Q: What surface does this nanobody cover on its target, a DUF6978 family protein from Staphylococcus?

Target: MCKEILTQYNIQLEEKCKGTINITATNSEKSFVLSYFVRPGKVSLNFRETEFNICLIRINLNNGFHKNSNNEIIRGNRIKIFSEEEYLRKNDGSTYMRAYALPYKIFEDNSDFVNQLFALLEYTKKRHNDNINVETNLFF

Starting nanobody: EVQLVESGGGLVQAGESLRLSCAASGSTPIILKMGWYRQPPGKQREGVAAITKDGTINYAESVKGRFAISKANAKNTVYLQMNSLRPEDTAVYYCKVRRPIDDYWGQGTQVTVSS

Predicted complex (target, then binder):
């Protein structure tokens, strides 16, 4: 069981907090891993499919940037989402993600790590209803 | 969106061969694995053979040595060569395509092996 997840409504995180959450689909053999890393001024959340290790969603709360295939540069707090369009337009065989500035859908710009983590967990339940049902298993 | 077109099923006698094909069409989709499942009459669907993007192949034990899976990357097409067919190979055969977020199934093609 990951104590940090269960107690985060009332806790103070240490400056470095990292871990993983295994997530299984309800109607599929697919499994996913949510990885997180938290330190002052930098939060990274990464949701990926485990068989081929494909990153599907990444949230960065930092001063970095991402350049999309249309040459748009997304700076600062951002979410990156798997995109076949980016793969086709970049045509480099390795680029799969399109960035959007926060706020984006349910992801608020001023949210802390805990709120972004729960938003990502909720988003993956809805997003994977395209072809699969995903349940979060928080009882490691 | 990916569309799957299966072909090659039919009625054959035991000992004969069939070749199934499944083409994934649409814009150039990202495909991680392609394969075949089958559902025998009155039984649950079971895996038959699969081939990954990097060429790793897996077979069900019941078909090893008789069935061969292959792919044509330029056409996003997977083939199943079924040799030495037996009456117990009678089933609806389904193509499955594994993608990063979503998977796709074909409509199925009937294979019937008479004794």
């Amino acid at each position: 069981m990951c104590k940090e997840i269960l107690t985060q409504y009332n806790i103070q995180l240490e400056e470095k907090c990292k871990g993983t959450i295994n997530i299984t689909a309800t109607n599929s053999e697919k499994s996913f891993v949510l990885s997180y890393f938290v330190r002052p001024g930098k939060v990274s959340l990464n949701f990926r499919e485990t068989e081929f290790n494909i990153c599907l969603i990444r949230i960065n709360l930092n001063n970095g940037f991402h350049k999309n295939s249309n040459n748009e540069i997304i700076r600062g707090n951002r979410i990156k989402i798997f995109s076949e369009e980016e793969y086709l337009r970049k045509n480099d065989g390795s680029t799969y993600m399109r960035a959007y500035a926060l706020p984006y859908k349910i992801f608020e710009d001023n949210s802390d790590f805990v709120n972004q983590l729960f938003a990502l967990l909720e988003y993956t339940k809805k997003r994977h209803n395209d072809n699969i049902n995903v349940e979060t298993n928080l009882f490691f | 969106e990916v569309q799957l077109v299966e072909s090659g099923g039919g009625l054959v006698q035991a000992g004969e061969s069939l070749r199934l094909s499944c083409a994934a069409s649409g814009s150039t989709p990202i495909i991680l694995k392609m394969g075949w499942y089958r559902q025998p009459p009155g039984k649950q669907r079971e895996g038959v053979a699969a081939i990954t993007k990097d060429g790793t192949i897996n077979y069900a034990e019941s078909v090893k040595g008789r069935f061969a899976i292959s792919k044509a990357n330029a056409k996003n097409t997977v083939y199943l060569q079924m040799n030495s067919l037996r009456p117990e190979d009678t089933a609806v055969y389904y193509c499955k395509v594994r993608r990063p977020i979503d998977d796709y199934w074909g409509q199925g093609t009937q294979v019937t092996v008479s004794s």

A: It covers hydrophobic strand residues, including target Ile54 and Phe82, bordered by charged and aromatic residues on loops and a helix. Numbering is sequential along each chain, not by an antibody scheme. All structures, and all verdicts on whether a change strengthens, weakens or maintains binding, are computed rather than measured.

Q: With the starting nanobody as the reference, what do R99N and I101V do in CDR3?

A: Arg99 forms a salt bridge with target Glu84, and Ile101 rests on target Phe82. The mutant is predicted to be tolerated, leaving the reference unchanged. Asn99 hydrogen-bonds to Glu84 and Val101 still reaches Phe82, which probably compensates.

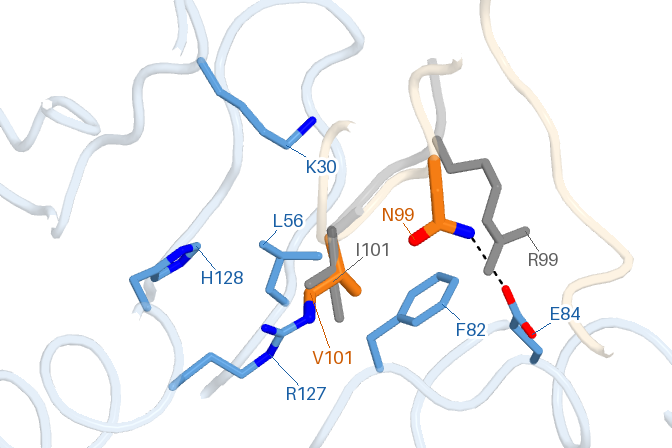
R99N and I101V near target Lys30, Phe82 and Glu84, with old side chains gray, new ones orange and target residues blue. Each close-up shows one of several predicted models, with close polar atoms joined by dashes; the text follows the consensus of the predictions, so the two can differ.

Q: What about I30L with D103T?

A: Ile30, in CDR1, lies against target Phe82, Glu84 and Tyr87, while Asp103, in CDR3, pairs with target Lys30. The mutant scores below the reference. No reliable pose emerges, so contacts cannot explain why.

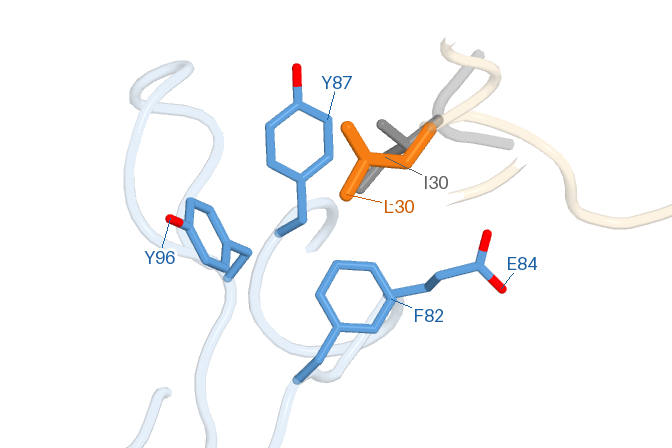
I30L beside target Phe82, Glu84 and Tyr87.

Q: And R99A with I101M?

A: These again replace the side chains meeting target Glu84 and Phe82. The modelled interface holds about level, and the reference stays. Ala99 retains a backbone hydrogen bond to target Lys30, while Met101 additionally reaches target Leu56 and Arg127, perhaps offsetting the lost salt bridge.

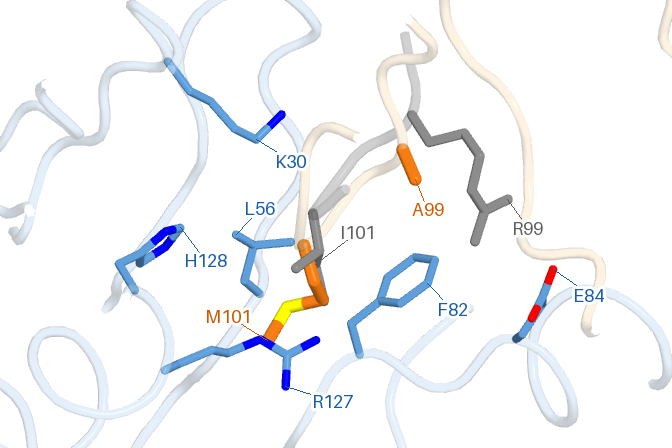
R99A and I101M near target Leu56, Phe82, Glu84 and Arg127.

Q: How do L32I and P100R fare?

A: Leu32, in CDR1, touches target Phe52, and Pro100, in CDR3, sits on target Ile54 and Phe82. The pair is predicted to be severely damaging. The pose is uncertain, though a long, charged arginine plausibly suits that hydrophobic patch poorly.

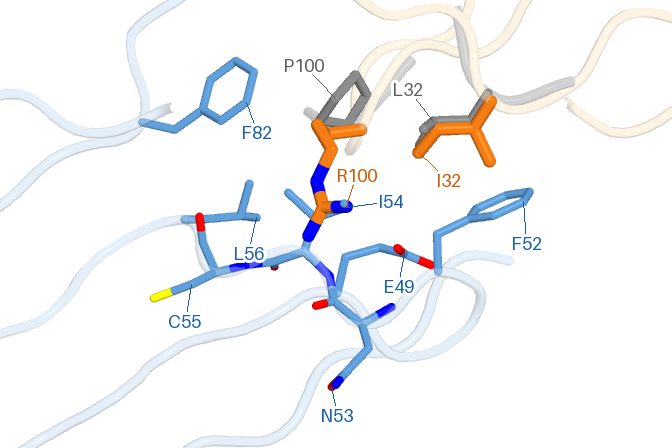
L32I and P100R, overlaid on the reference pose, near target Phe52, Ile54 and Phe82.

Q: What happens with T28Q and R98P?

A: Thr28, in CDR1, has no stable contact. Arg98, in CDR3, bridges to target Glu49 and Glu51 but lies near the positive target Lys30. The mutant scores about level with the reference, which stays. Gln28 grazes target Leu88 and Pro98 meets target Phe52. Relief from repulsion may balance the lost bridges.

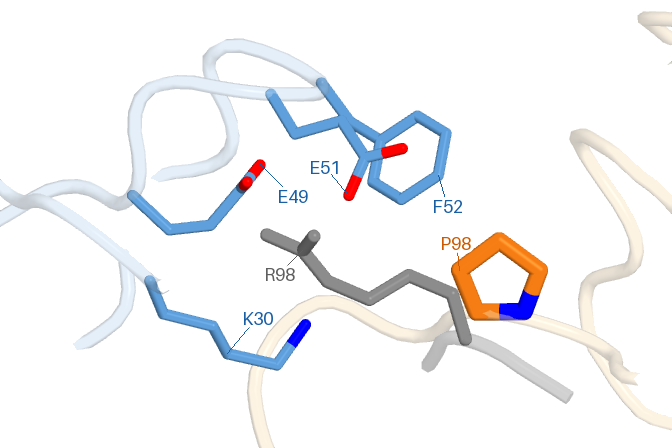
R98P among target Lys30, Glu49, Glu51 and Phe52.

Q: And L32I with D103E?

A: Leu32 contacts target Phe52, and Asp103 pairs with target Lys30. These changes are expected to hurt badly. No dependable pose results, but both L32I mutants fare very poorly, hinting that branching next to the backbone fits badly here.

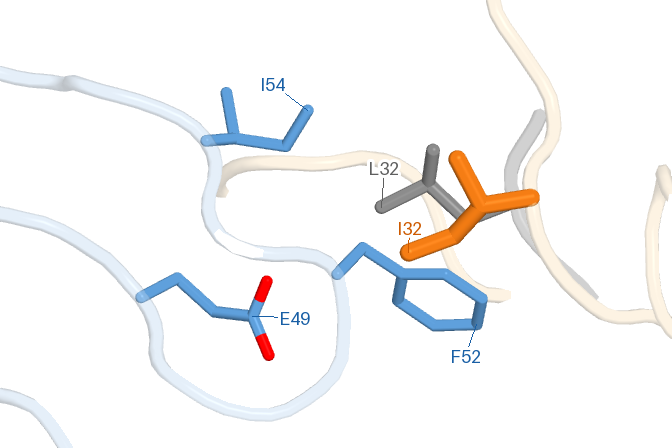
L32I, overlaid on the reference pose, near target Glu49, Phe52 and Ile54.

Q: What do R98Y and R99K do?

A: Arg98 sits among target Lys30, Glu49 and Glu51, and Arg99 pairs with target Glu84. The modelled interface improves, and this mutant becomes the reference. Lys99 preserves the salt bridge, while Tyr98 only brushes Glu51. Removing a positive charge beside Lys30 may contribute, though neither change is isolated.

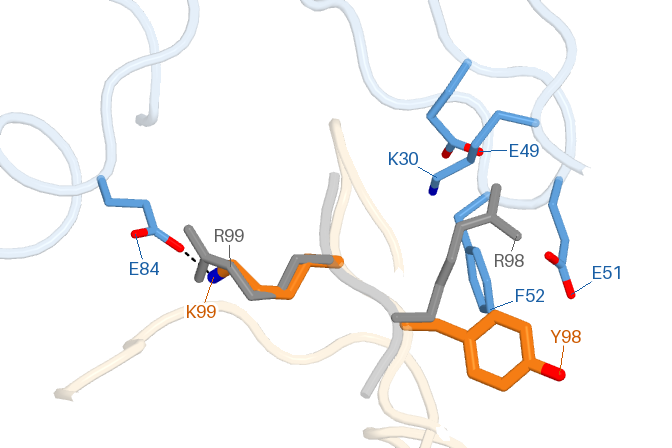
R98Y and R99K near target Lys30, Glu51 and Glu84.

Q: What about I30W with Y98T?

A: Ile30 now rests on target Phe82 and Tyr87, and Tyr98 skims target Glu51. The pair is predicted to be advantageous and is carried forward. Trp30 spreads across target Ile54, Phe82, Glu84, Tyr87 and Tyr96, whereas Thr98 makes little contact. The broad ring covering an aromatic patch is the likelier contributor.

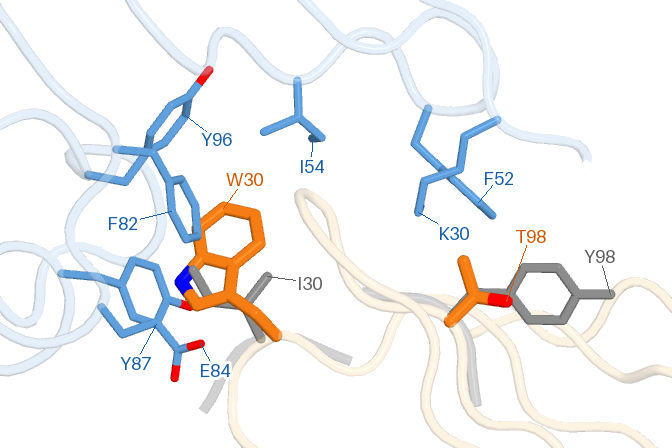
I30W and Y98T near target Phe52, Phe82, Tyr87 and Tyr96.

Q: And P29A with D102N?

A: Pro29, in CDR1, grazes target Glu84 and Leu88, and Asp102, in CDR3, pairs with target Arg127. The changes are predicted to be tolerated but are not kept. Ala29 loses contact and Asn102 forms no salt bridge, while the backbone of binder Ile101 gains a hydrogen bond to target His128. Neither original side chain seems essential.

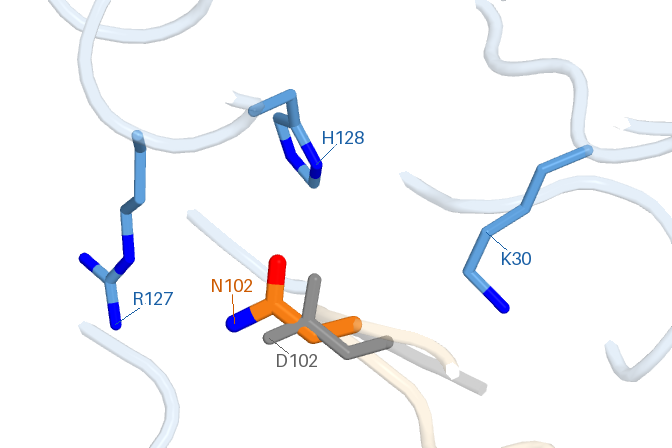
D102N near target Lys30, Arg127 and His128.

Q: How do K96N and K99N fare?

A: These CDR3 lysines pair with target Glu29 and Glu84, respectively. The modelled interface deteriorates sharply. Both salt bridges vanish, as does the one from binder Asp103 to target Lys30. Asparagine at 99 is tolerated in an earlier mutant, so the lost contact at 96 or the combined losses may be responsible.

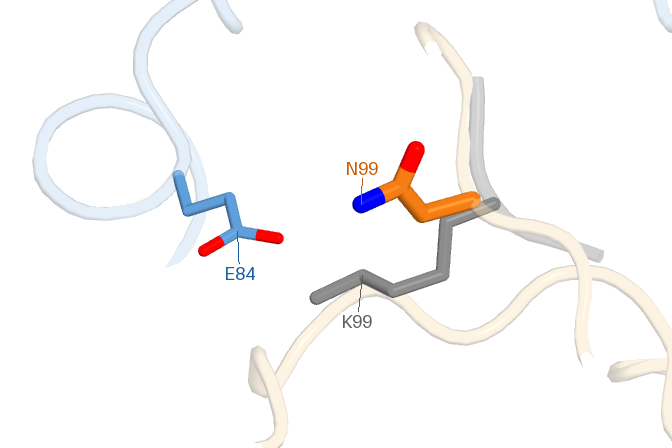
K99N beside target Glu84.

Q: What happens with W30L and L32F?

A: Trp30 covers the patch around target Phe82 and Tyr87, and Leu32 touches target Phe52. The mutant scores below the reference. Phe32 adds target Ile54, but Leu30 gives up Ile54 and target Tyr96, suggesting that leucine covers too little.

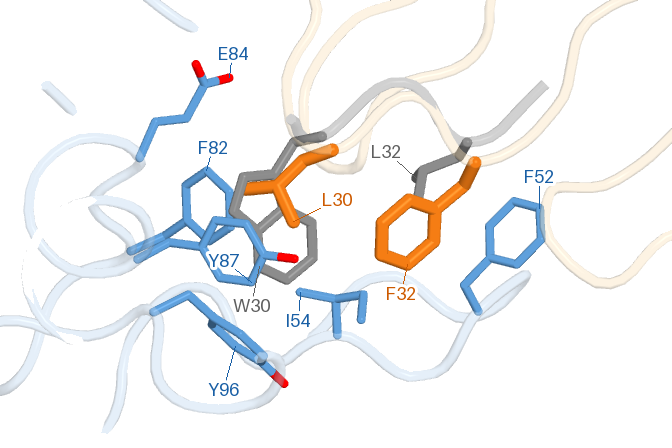
W30L and L32F near target Phe52, Ile54, Phe82 and Tyr96.

Q: And N58S with K99R?

A: Asn58, in CDR2, has no lasting contact, and Lys99 bonds to target Lys30 and Glu84. The pair is expected to hurt. Arg99 makes the same bonds and Ser58 makes none, so the contacts leave this unexplained.

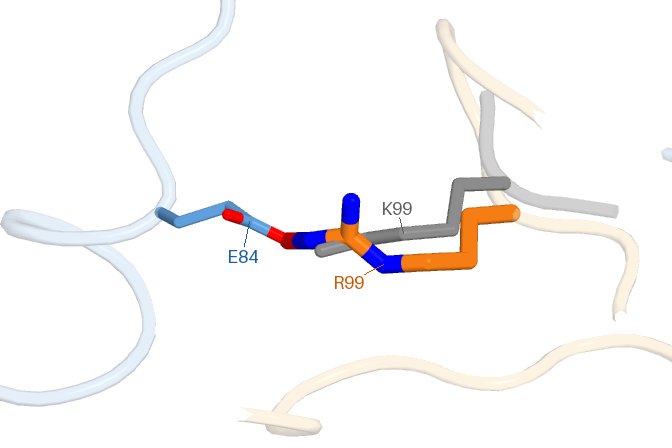
K99R beside target Glu84.

Q: What do S27A and P100S do?

A: Ser27, in CDR1, brushes target Glu84, and Pro100 sits on target Ile54 and Phe82. The mutant scores far below the reference. Ala27 makes no steady contact, Ser100 loses Ile54, and binder Lys99 loses its backbone bond to target Lys30. Proline's rigidity may hold this loop in shape.

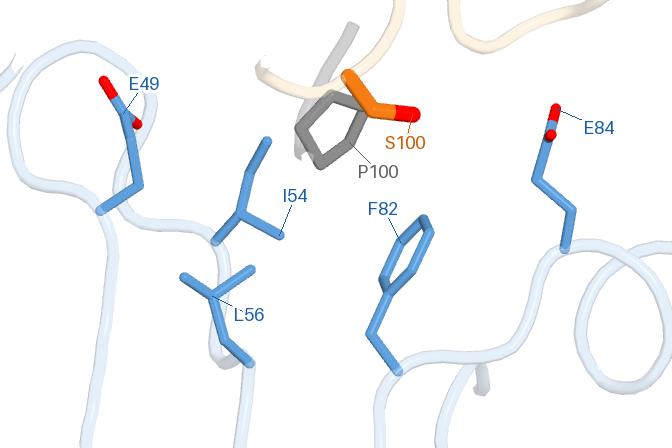
P100S near target Ile54, Leu56 and Phe82.

Q: And S27G with P100Y?

A: The same contacts with target Glu84, Ile54 and Phe82 are at stake. The result is predicted to be highly damaging. Gly27 makes no stable contact. Tyr100 keeps proline's partners and adds target Leu56, yet binder Lys99 again loses its backbone bond. Loop shape may outweigh extra packing, although both mutants also remove Ser27.

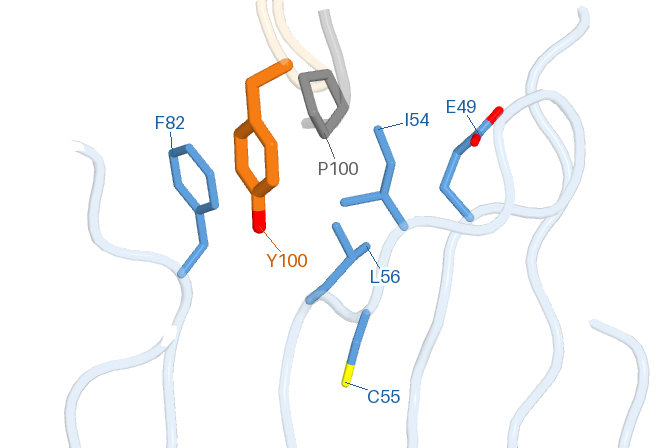
P100Y near target Ile54, Leu56 and Phe82.

Q: How do K33R and I101M fare?

A: Lys33, in CDR1, pairs with target Glu51, and Ile101 touches target Phe82. The modelled interface deteriorates. Arg33 keeps the bridge and Met101 adds target Leu56 and Arg127, so the contacts offer no clear cause. The earlier tolerance of I101M casts some suspicion on K33R.

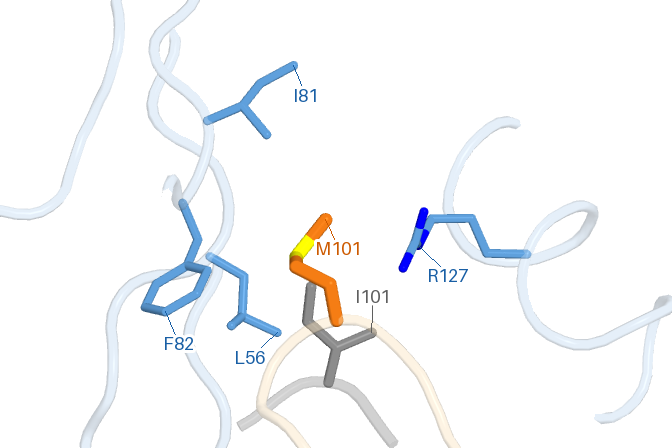
I101M near target Leu56, Phe82 and Arg127.

Q: What about L32Y with K99T?

A: Leu32 meets target Phe52, and Lys99 bonds to target Lys30 and Glu84. These changes are expected to hurt. Tyr32 hydrogen-bonds to target Glu49, but Thr99 loses both bonds and the pose shifts, separating binder Lys33 from target Glu51. The bulkier ring may push the nanobody out of place.

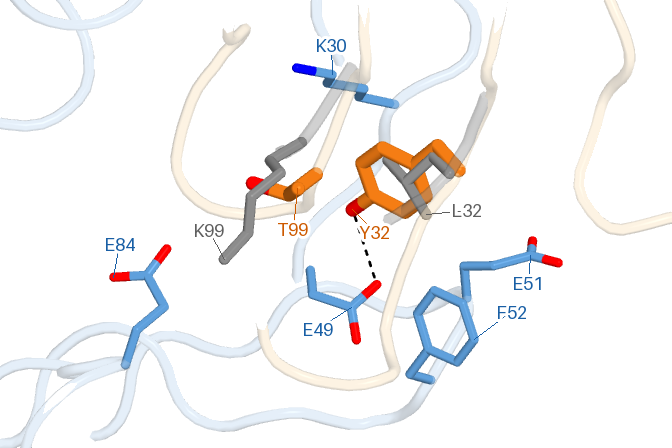
L32Y and K99T near target Glu49, Phe52 and Glu84, with the old binder overlaid on the new pose.

Q: And K96Y with T98Y?

A: Lys96 pairs with target Glu29, while Thr98 skims target Lys30 and Phe52. The mutant scores above the reference and replaces it. Tyr96 lies against Glu29, and Tyr98 hydrogen-bonds to target Lys30 and Glu49 while also contacting target Glu51 and Phe52. Tyr98 does much less alongside Lys96, so the two rings may cooperate.

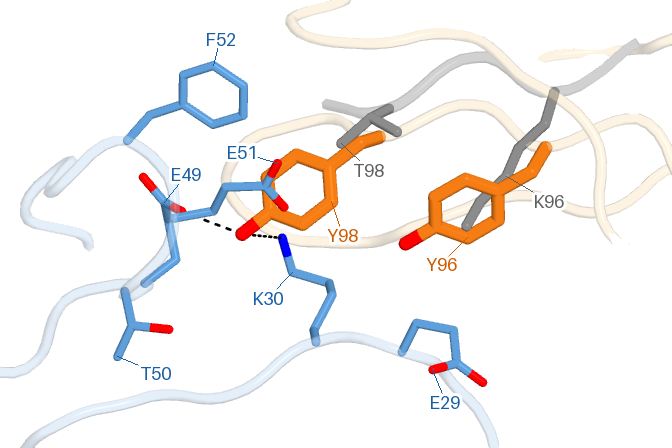
K96Y and T98Y near target Glu29, Lys30, Glu49 and Phe52.

Q: What do W30N and Y98R do?

A: Trp30 covers target Phe82, Glu84, Tyr87 and Tyr96, and Tyr98 nestles between target Lys30 and Phe52. The modelled interface deteriorates greatly. Asn30 retains only Glu84 and Tyr87, while Arg98 pairs with target Glu51 but brings positive charge beside Lys30. Lost aromatic packing and repulsion probably both contribute.

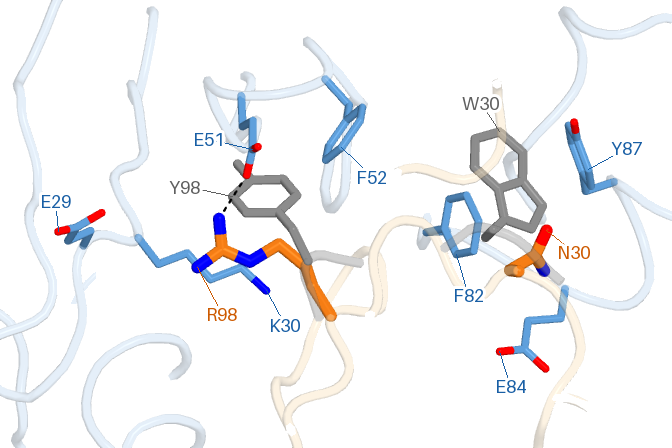
W30N and Y98R near target Lys30, Glu51, Phe82 and Tyr87.

Q: Which design is best overall?

A: The one carrying I30W, K96Y, R98Y and R99K scores far above the start, with a confidently modelled interface.

Final nanobody: EVQLVESGGGLVQAGESLRLSCAASGSTPWILKMGWYRQPPGKQREGVAAITKDGTINYAESVKGRFAISKANAKNTVYLQMNSLRPEDTAVYYCYVYKPIDDYWGQGTQVTVSS

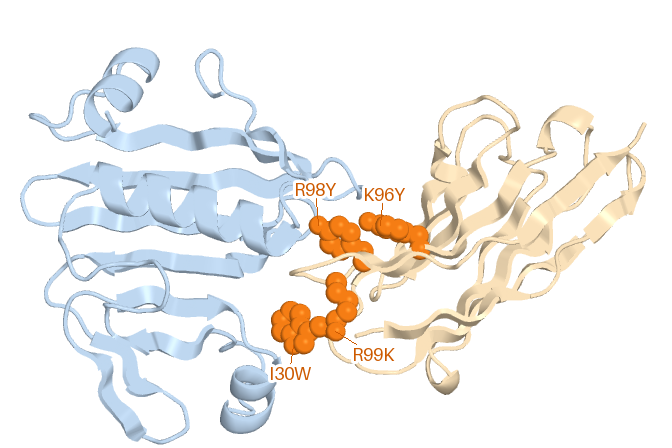
The final complex, with the target pale blue, the binder pale orange and side chains differing from the start as orange spheres.

Q: What does this target want from a binder?

A: The predictions favor a large aromatic at binder position 30, over target Phe82 and Tyr87, and tyrosines at 96 and 98, against target Glu29, Lys30 and Glu49. They favor keeping binder Leu32 on target Phe52, Pro100 on target Ile54 and Phe82, and a hydrophobic residue at 101. Lysines at 33 and 99 suit target Glu51 and Glu84, though 99 sometimes accepts neutral residues.

They argue against replacing Pro100, changing the branching or bulk at 32, shrinking Trp30, or returning positive charge to 98. Since every mutant combines two changes, these individual preferences remain inferences.